Substitutions in a nanobody directed at a Pseudoalteromonas Arm DNA-binding domain

Target, an Arm DNA-binding domain-containing protein from Pseudoalteromonas (possibly a single domain of it): MASIKVKLTESILKNIPLEITKINDTEISGFYLNVGKPNKEGKRSQVYYLYYRLGGRGSRERRLALGSSSVITVSEARQLAKQYIGDVSRGIDVFYKRKKLR

Starting nanobody (VHH): EVQLQASGGGLVQPGGSLRLSCAASGIDIIFYNMSWYRQAPGKQREVVATIRPDGSINYQDSVEGRFTISRDMAKNTVYLQMNSLKPEDTAVYFCNARLGDDPRVQYWGQGTQVTVSS

Modelled complex:
Amino acid sequence: MASIKVKLTESILKNIPLEITKINDTEISGFYLNVGKPNKEGKRSQVYYLYYRLGGRGSRERRLALGSSSVITVSEARQLAKQYIGDVSRGIDVFYKRKKLR
Amino acid sequence: EVQLQASGGGLVQPGGSLRLSCAASGIDIIFYNMSWYRQAPGKQREVVATIRPDGSINYQDSVEGRFTISRDMAKNTVYLQMNSLKPEDTAVYFCNARLGDDPRVQYWGQGTQVTVSS
């Protein structure tokens, strides 16, 4: 199973080799596509994620699902990643902020 | 079936230029580390140049500044532009495609002979 780094585009989603399970975007650090195992029909799930850390070394890691490629485009996923990176840079843990207190 | 078809070799004088081509079928080269290797008589095969999916490039020290690796995604083809050729560049040149760092997922083309002689 392999991970590669390349610019995520709509065109590369069609012919991802079976050995590849993760594609890291070259434009946004931490933005990646997770590619699942083929189902009985040969289809593979494709879900966009944002990985980030809060603080310095030993800080918490987060892997935030942004959406399936069947629902959102690469462009939409990239824009969501940018928004969340902006929040994290201001010290906001978007993972916990999305959960309501009550 | 995966095929890597290397071409463009020949006989040239010292200081001359050649352009090698490696046309790929059965894979999309954007996913692979694409490399040129060479093997001179009596020597082991050695890597000359590599271009990775993210576009990063490495050259062997002895060819840096003289050789340029490039890709044409529309033609699914990798090139090696060889300038200022020296007799020491005489070898059979091979195209290689490797998926990530796993040597078990790789493909080789047939070689093309490059001869630099006066």

The site lay near the target's N-terminus. It comprised Ala2, Ile4, Lys5, Val6 and Ile23 in strands, Ile12 in a helix, and Lys14, Asn15, Ile16, Pro17, Glu19, Ile20 and Thr26 in loops. Residues are numbered sequentially along each chain, without an antibody numbering scheme. Every structure described here was computed, and every binding outcome was inferred from those models rather than measured.

In the starting complex, the nanobody's CDR1 placed Ile30 against target Val6, and Phe31 among target Ile4, Ile12, Asn15, Ile16, Pro17 and Ile20. In CDR2, Asp54 lay against target Lys5, and their backbones shared a hydrogen bond. In CDR3, Leu99 rested on target Glu19 and Ile20. Each mutant was made from, and compared with, the best design up to that point, called the incumbent.

1. The CDR1 substitution N33S was predicted to bind better than the starting design. Neither Asn33 nor the smaller Ser33 kept a steady contact with the target, so the contacts did not explain the gain. An indirect effect on the loop that carried Phe31 was one possibility. This mutant became the incumbent.

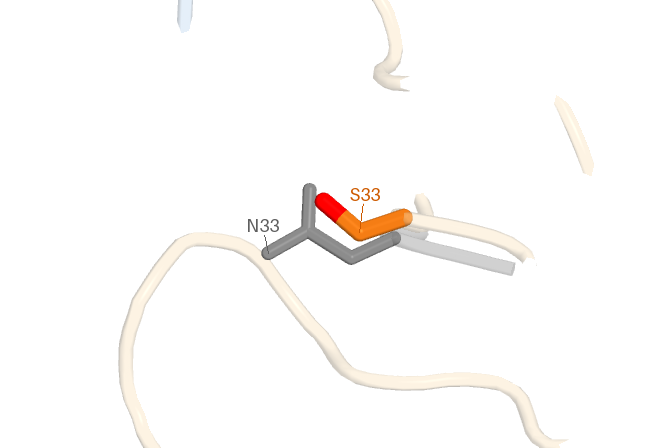
N33S, with no target residue near enough to be drawn; in the close-ups the old side chain is gray, the new one orange and target residues blue. These views use one predicted model apiece and draw its polar contacts as dashes; the description keeps to bonds found in a majority of the models.

2. F31E, also in CDR1, gave a large predicted loss. Phe31 had been surrounded by the mostly nonpolar side chains of target Ile4, Ile12, Ile16, Pro17 and Ile20, along with Asn15. With glutamate there, the nanobody could not be placed reliably on the target. A carboxylate is costly to remove from water, and this patch probably offered little to repay the cost or replace the ring's packing. Phe31 stayed.

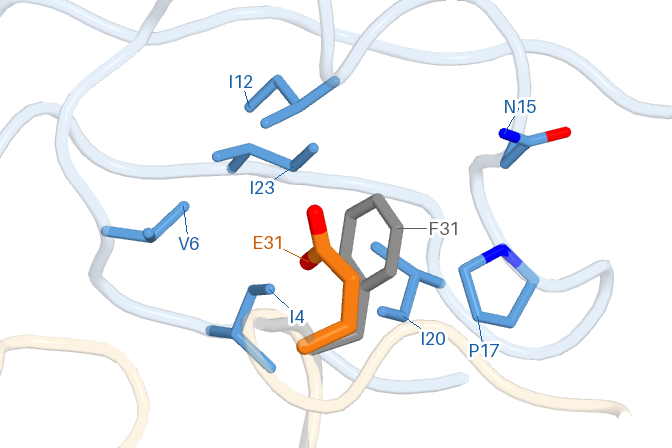
F31E laid onto the earlier design's pose, with target Ile4, Val6, Ile12, Asn15, Pro17, Ile20 and Ile23.

3. With D54L in CDR2, the nanobody was expected to be a much weaker binder. Asp54 had touched target Lys5 and hydrogen-bonded to it through the backbone, whereas the leucine mutant had no dependable binding arrangement. Leucine has the same backbone groups, so the side chain evidently mattered. Aspartate may have suited the nearby positive lysine, or supported the local turn, as it often does in loops. The substitution was dropped.

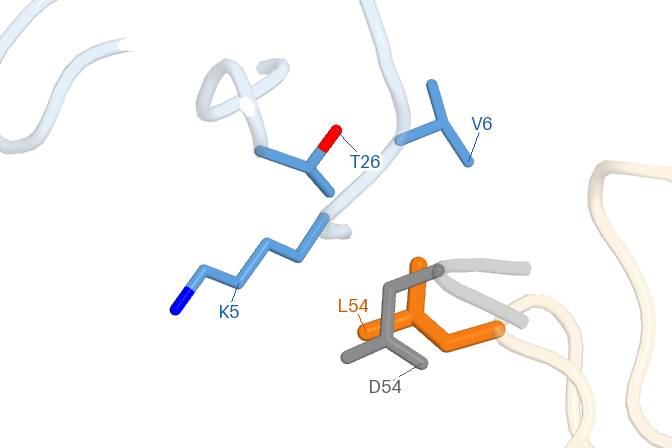
D54L beside target Lys5, Val6 and Thr26.

4. The CDR1 mutant F31K was predicted to bind far worse. Phenylalanine's contacts with the target's isoleucines and Pro17 gave way to a complex too uncertain to interpret. Lysine has a long hydrocarbon stem, but it is flexible and ends in a charge. Since charges of both signs had now fared badly, the patch appeared to favor a nonpolar occupant. The incumbent was unchanged.

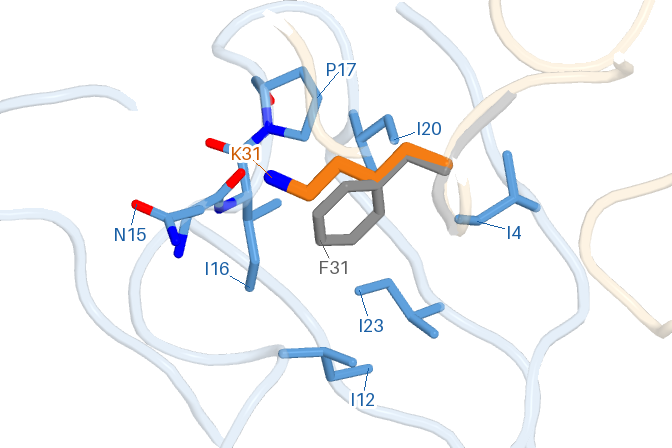
F31K superimposed on the earlier design's pose, among target Ile4, Ile12, Asn15, Ile16, Pro17, Ile20 and Ile23.

5. P53T in CDR2 brought a predicted gain. Pro53 had only grazed target Lys5 and Val6, but Thr53 formed a hydrogen bond to the backbone of Lys5. Proline cannot donate a hydrogen bond, while threonine offers both a backbone NH and a hydroxyl. The new bond, next to that of Asp54, plausibly secured CDR2 along the target strand. The incumbent now carried N33S and P53T.

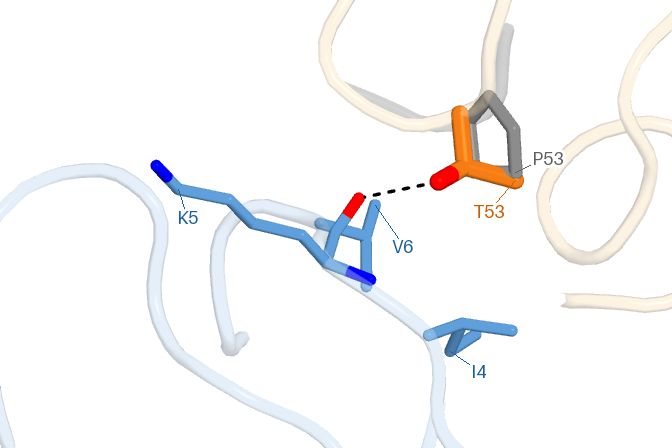
P53T next to target Ile4, Lys5 and Val6.

6. G100R in CDR3 was expected to make a weaker binder. Gly100 had lightly brushed target Ser3 and Ile4, and the much larger arginine only brushed Ser3. Elsewhere, nanobody Asp101 gained contact with target Ala2 and a hydrogen bond to the Ser3 backbone. Nanobody Tyr32 reached target Pro17, while Leu99 lost touch with it. The loop seemed to have shifted, and the added contacts brought no net benefit. Glycine was retained.

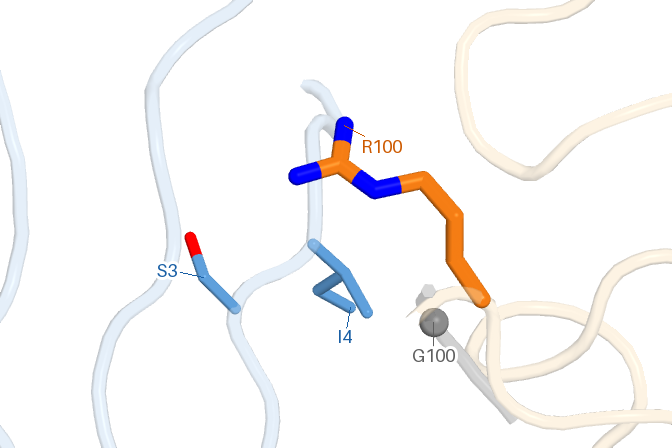
G100R near target Ser3 and Ile4.

7. For I30L in CDR1, the outcome was a predicted loss. Ile30 lay against target Val6 and Ile12 in the incumbent, and Leu30 met the same residues, so the contacts did not account for the difference. Isoleucine branches closer to the backbone than its isomer, which may have given a better fit or a steadier loop. The mutant was set aside.

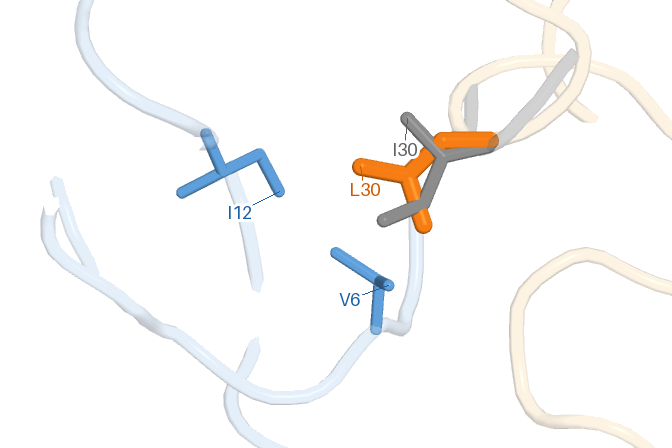
I30L with target Val6 and Ile12.

8. L99N in CDR3 was predicted to bind much worse. Leu99 had covered target Pro17, Glu19 and Ile20. Asn99 touched Glu19 and hydrogen-bonded to it, but left the other two, although nanobody Tyr32 came into contact with Pro17. A hydrogen bond to a glutamate, which water can also satisfy, was apparently a poor exchange for nonpolar packing. Leu99 remained in the incumbent.

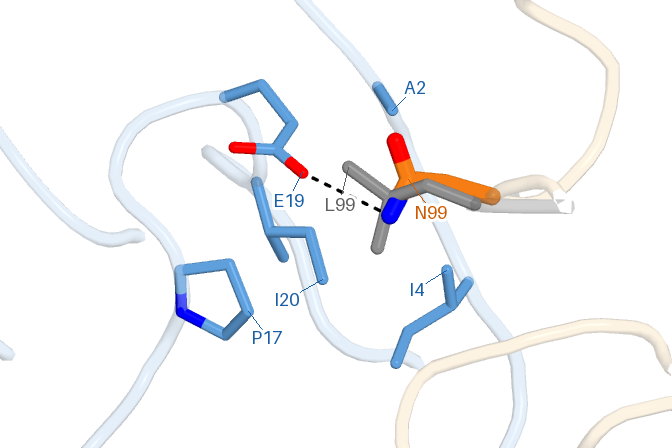
L99N amid target Ala2, Ile4, Pro17, Glu19 and Ile20.

9. A large predicted loss followed D54G in CDR2. Gly54 kept the backbone hydrogen bond to target Lys5 but lost the packing that aspartate had provided, so that bond alone was not enough. Glycine also removed the negative charge and probably loosened the loop. Together with D54L, this suggested a need for a polar side chain here, since neither hydrophobic bulk nor an absent side chain served. Asp54 was kept.

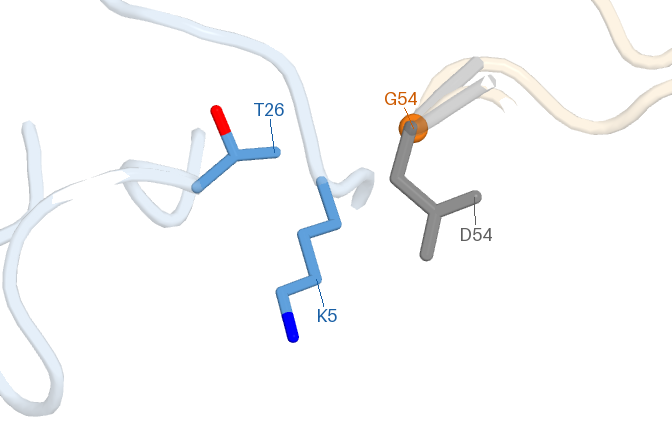
D54G alongside target Lys5 and Thr26.

10. The CDR2 mutant T53M was expected to be a far weaker binder. Thr53 had hydrogen-bonded to the backbone of target Lys5, and with methionine no trustworthy model of the complex emerged. Methionine lacks the hydroxyl and is considerably longer. Because compact proline had been tolerated without the hydrogen bond, crowding against the target strand was a likely part of the explanation. Threonine stayed in place.

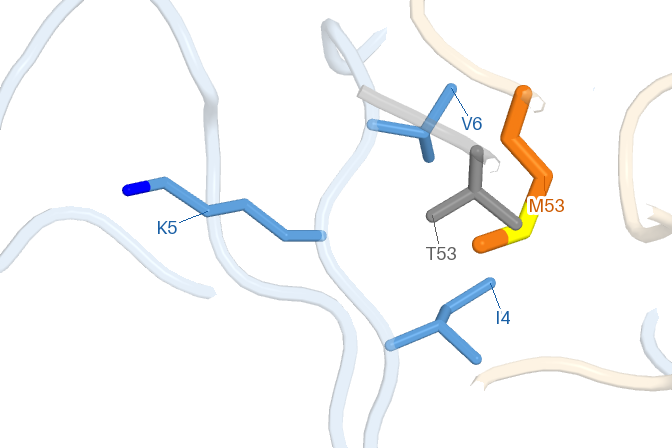
T53M with target Ile4, Lys5 and Val6.

11. D101L in CDR3 was predicted to bind far worse. Neither Asp101 in the incumbent nor Leu101 in the mutant held a steady contact with the target, so direct contacts offered no explanation. The aspartate may have helped shape CDR3, or its charge may have complemented the lysine- and arginine-rich target from a distance. The substitution was not carried forward.

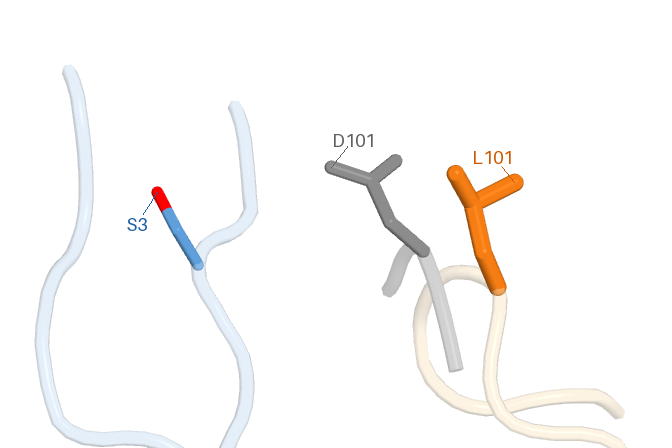
D101L in the vicinity of target Ser3.

12. With L99I in CDR3, the nanobody was expected to be a stronger binder. Ile99 kept leucine's contacts with target Pro17, Glu19 and Ile20, and nanobody Tyr32 gained contact with Pro17. That Tyr32 contact had also appeared with G100R and L99N, so it did not guarantee a gain. Unlike asparagine, isoleucine preserved the nonpolar cover, and its branching may have improved the fit. L99I joined N33S and P53T in the incumbent.

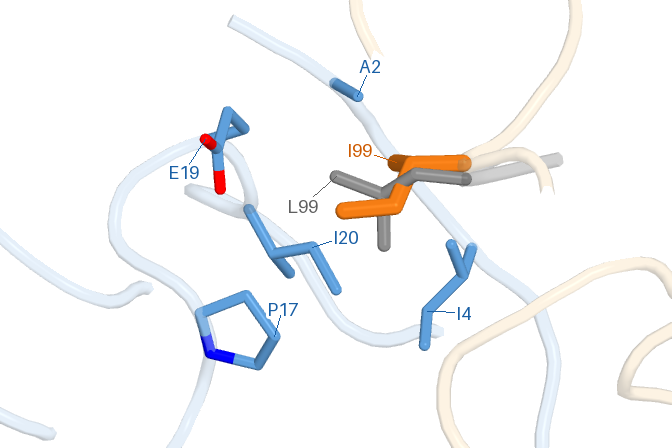
L99I facing target Ala2, Ile4, Pro17, Glu19 and Ile20.

13. F31W in CDR1 resulted in a large predicted loss. Trp31 retained phenylalanine's contacts with target Ile4, Ile12, Ile16, Pro17 and Ile20, reached Ile23 as well, and hydrogen-bonded to the backbone of Asn15. Nanobody Tyr32, however, lost its contact with Pro17. The longer list of partners did not explain the result, though the larger indole may have overfilled the space and displaced its neighbors. Taken with F31E and F31K, this implied that both size and nonpolar character mattered. Phe31 was retained.

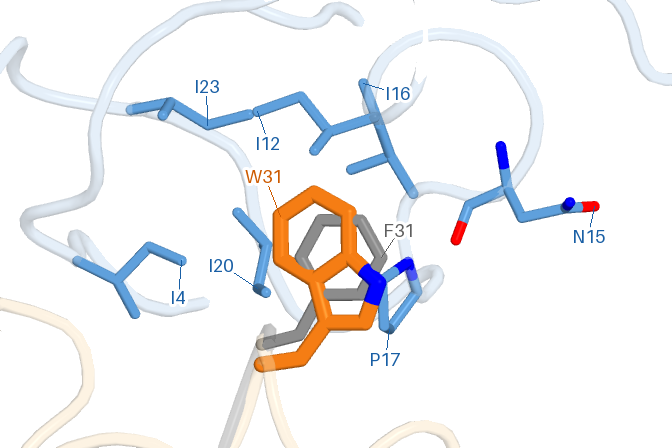
F31W surrounded by target Ile4, Ile12, Asn15, Ile16, Pro17, Ile20 and Ile23.

14. I57T in CDR2 left predicted binding about the same. Neither Ile57 nor Thr57 made steady contact with the target. Both branch at the beta carbon, and a position outside the interface could plausibly accept the added polarity. With no clear gain, the incumbent kept Ile57.

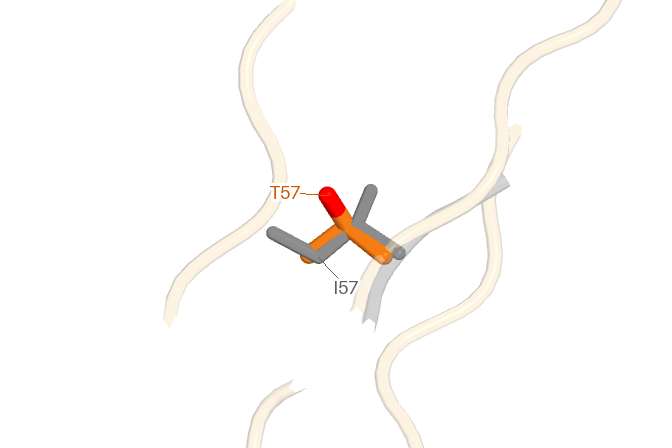
I57T, with no target residue close enough to appear.

15. G100R in CDR3, now made in the Ile99 background, was predicted to bind worse. Gly100 had no steady target contact in this incumbent, and Arg100 only skimmed target Ala2 and Ser3. Meanwhile nanobody Phe31 lost contact with target Ile4. In both backgrounds, arginine thus gained little for itself and disturbed a hydrophobic contact elsewhere, suggesting that glycine's small size or backbone freedom suited the loop. Gly100 stayed.

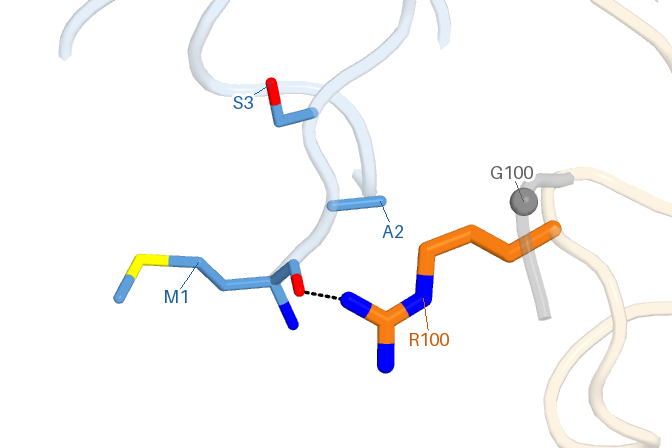
G100R near target Met1, Ala2 and Ser3.

16. D54N in CDR2 was expected to give a weaker binder. Asn54 preserved both the backbone hydrogen bond and the packing with target Lys5. Asparagine resembles aspartate in shape but is neutral, which pointed to a contribution from the negative charge, although no salt bridge was seen. The predicted loss was smaller than with leucine or glycine, consistent with a short polar side chain doing part of the job. The incumbent kept Asp54.

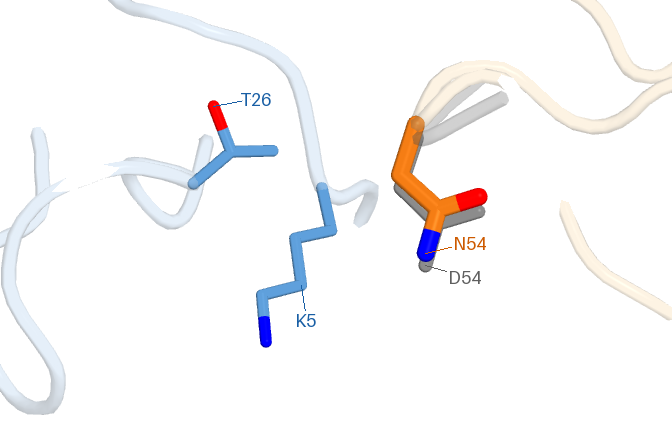
D54N beside target Lys5 and Thr26.

The best design overall was the mutant from step 12, carrying N33S, P53T and L99I. It was predicted to bind far better than the starting nanobody, and its interface was modelled with confidence.

Final nanobody: EVQLQASGGGLVQPGGSLRLSCAASGIDIIFYSMSWYRQAPGKQREVVATIRTDGSINYQDSVEGRFTISRDMAKNTVYLQMNSLKPEDTAVYFCNARIGDDPRVQYWGQGTQVTVSS

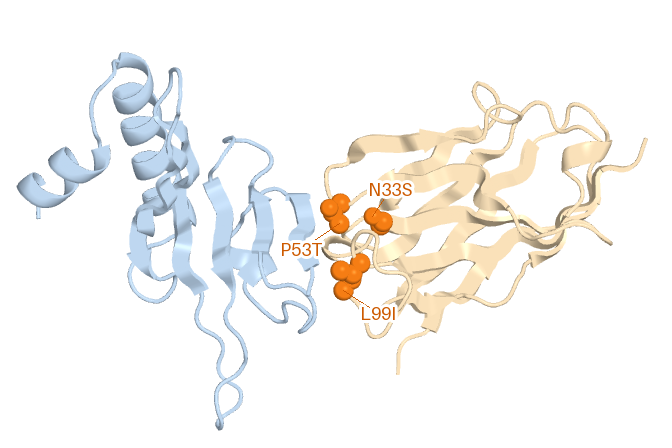
The whole final complex, with the target pale blue, the nanobody pale orange and the side chains that differ from the start as orange spheres.

For this target, the predictions favored a closely fitted hydrophobic contact next to hydrogen bonding along a strand. Nanobody position 31 called for phenylalanine against target Ile4, Ile12, Ile16, Pro17 and Ile20. Isoleucine was preferred to leucine both at position 30, on target Val6, and at position 99, over target Pro17, Glu19 and Ile20. Nanobody Tyr32 and Val105 also touched target Pro17 and Glu19, respectively, but were never varied. Along the strand, position 53 favored a small hydrogen-bonding residue, threonine, which bonded to the Lys5 backbone and lay against Ile4. Position 54 favored short, negatively charged aspartate beside Lys5.

The predictions argued against either charge or a larger ring at position 31, a long side chain at 53, the loss of aspartate at 54, and trading nonpolar packing for a hydrogen bond at 99. They also favored Ser33, Gly100 and Asp101, although none held a steady contact with the target. Added contacts were not in themselves a sign of better predicted binding, particularly when existing hydrophobic packing was lost.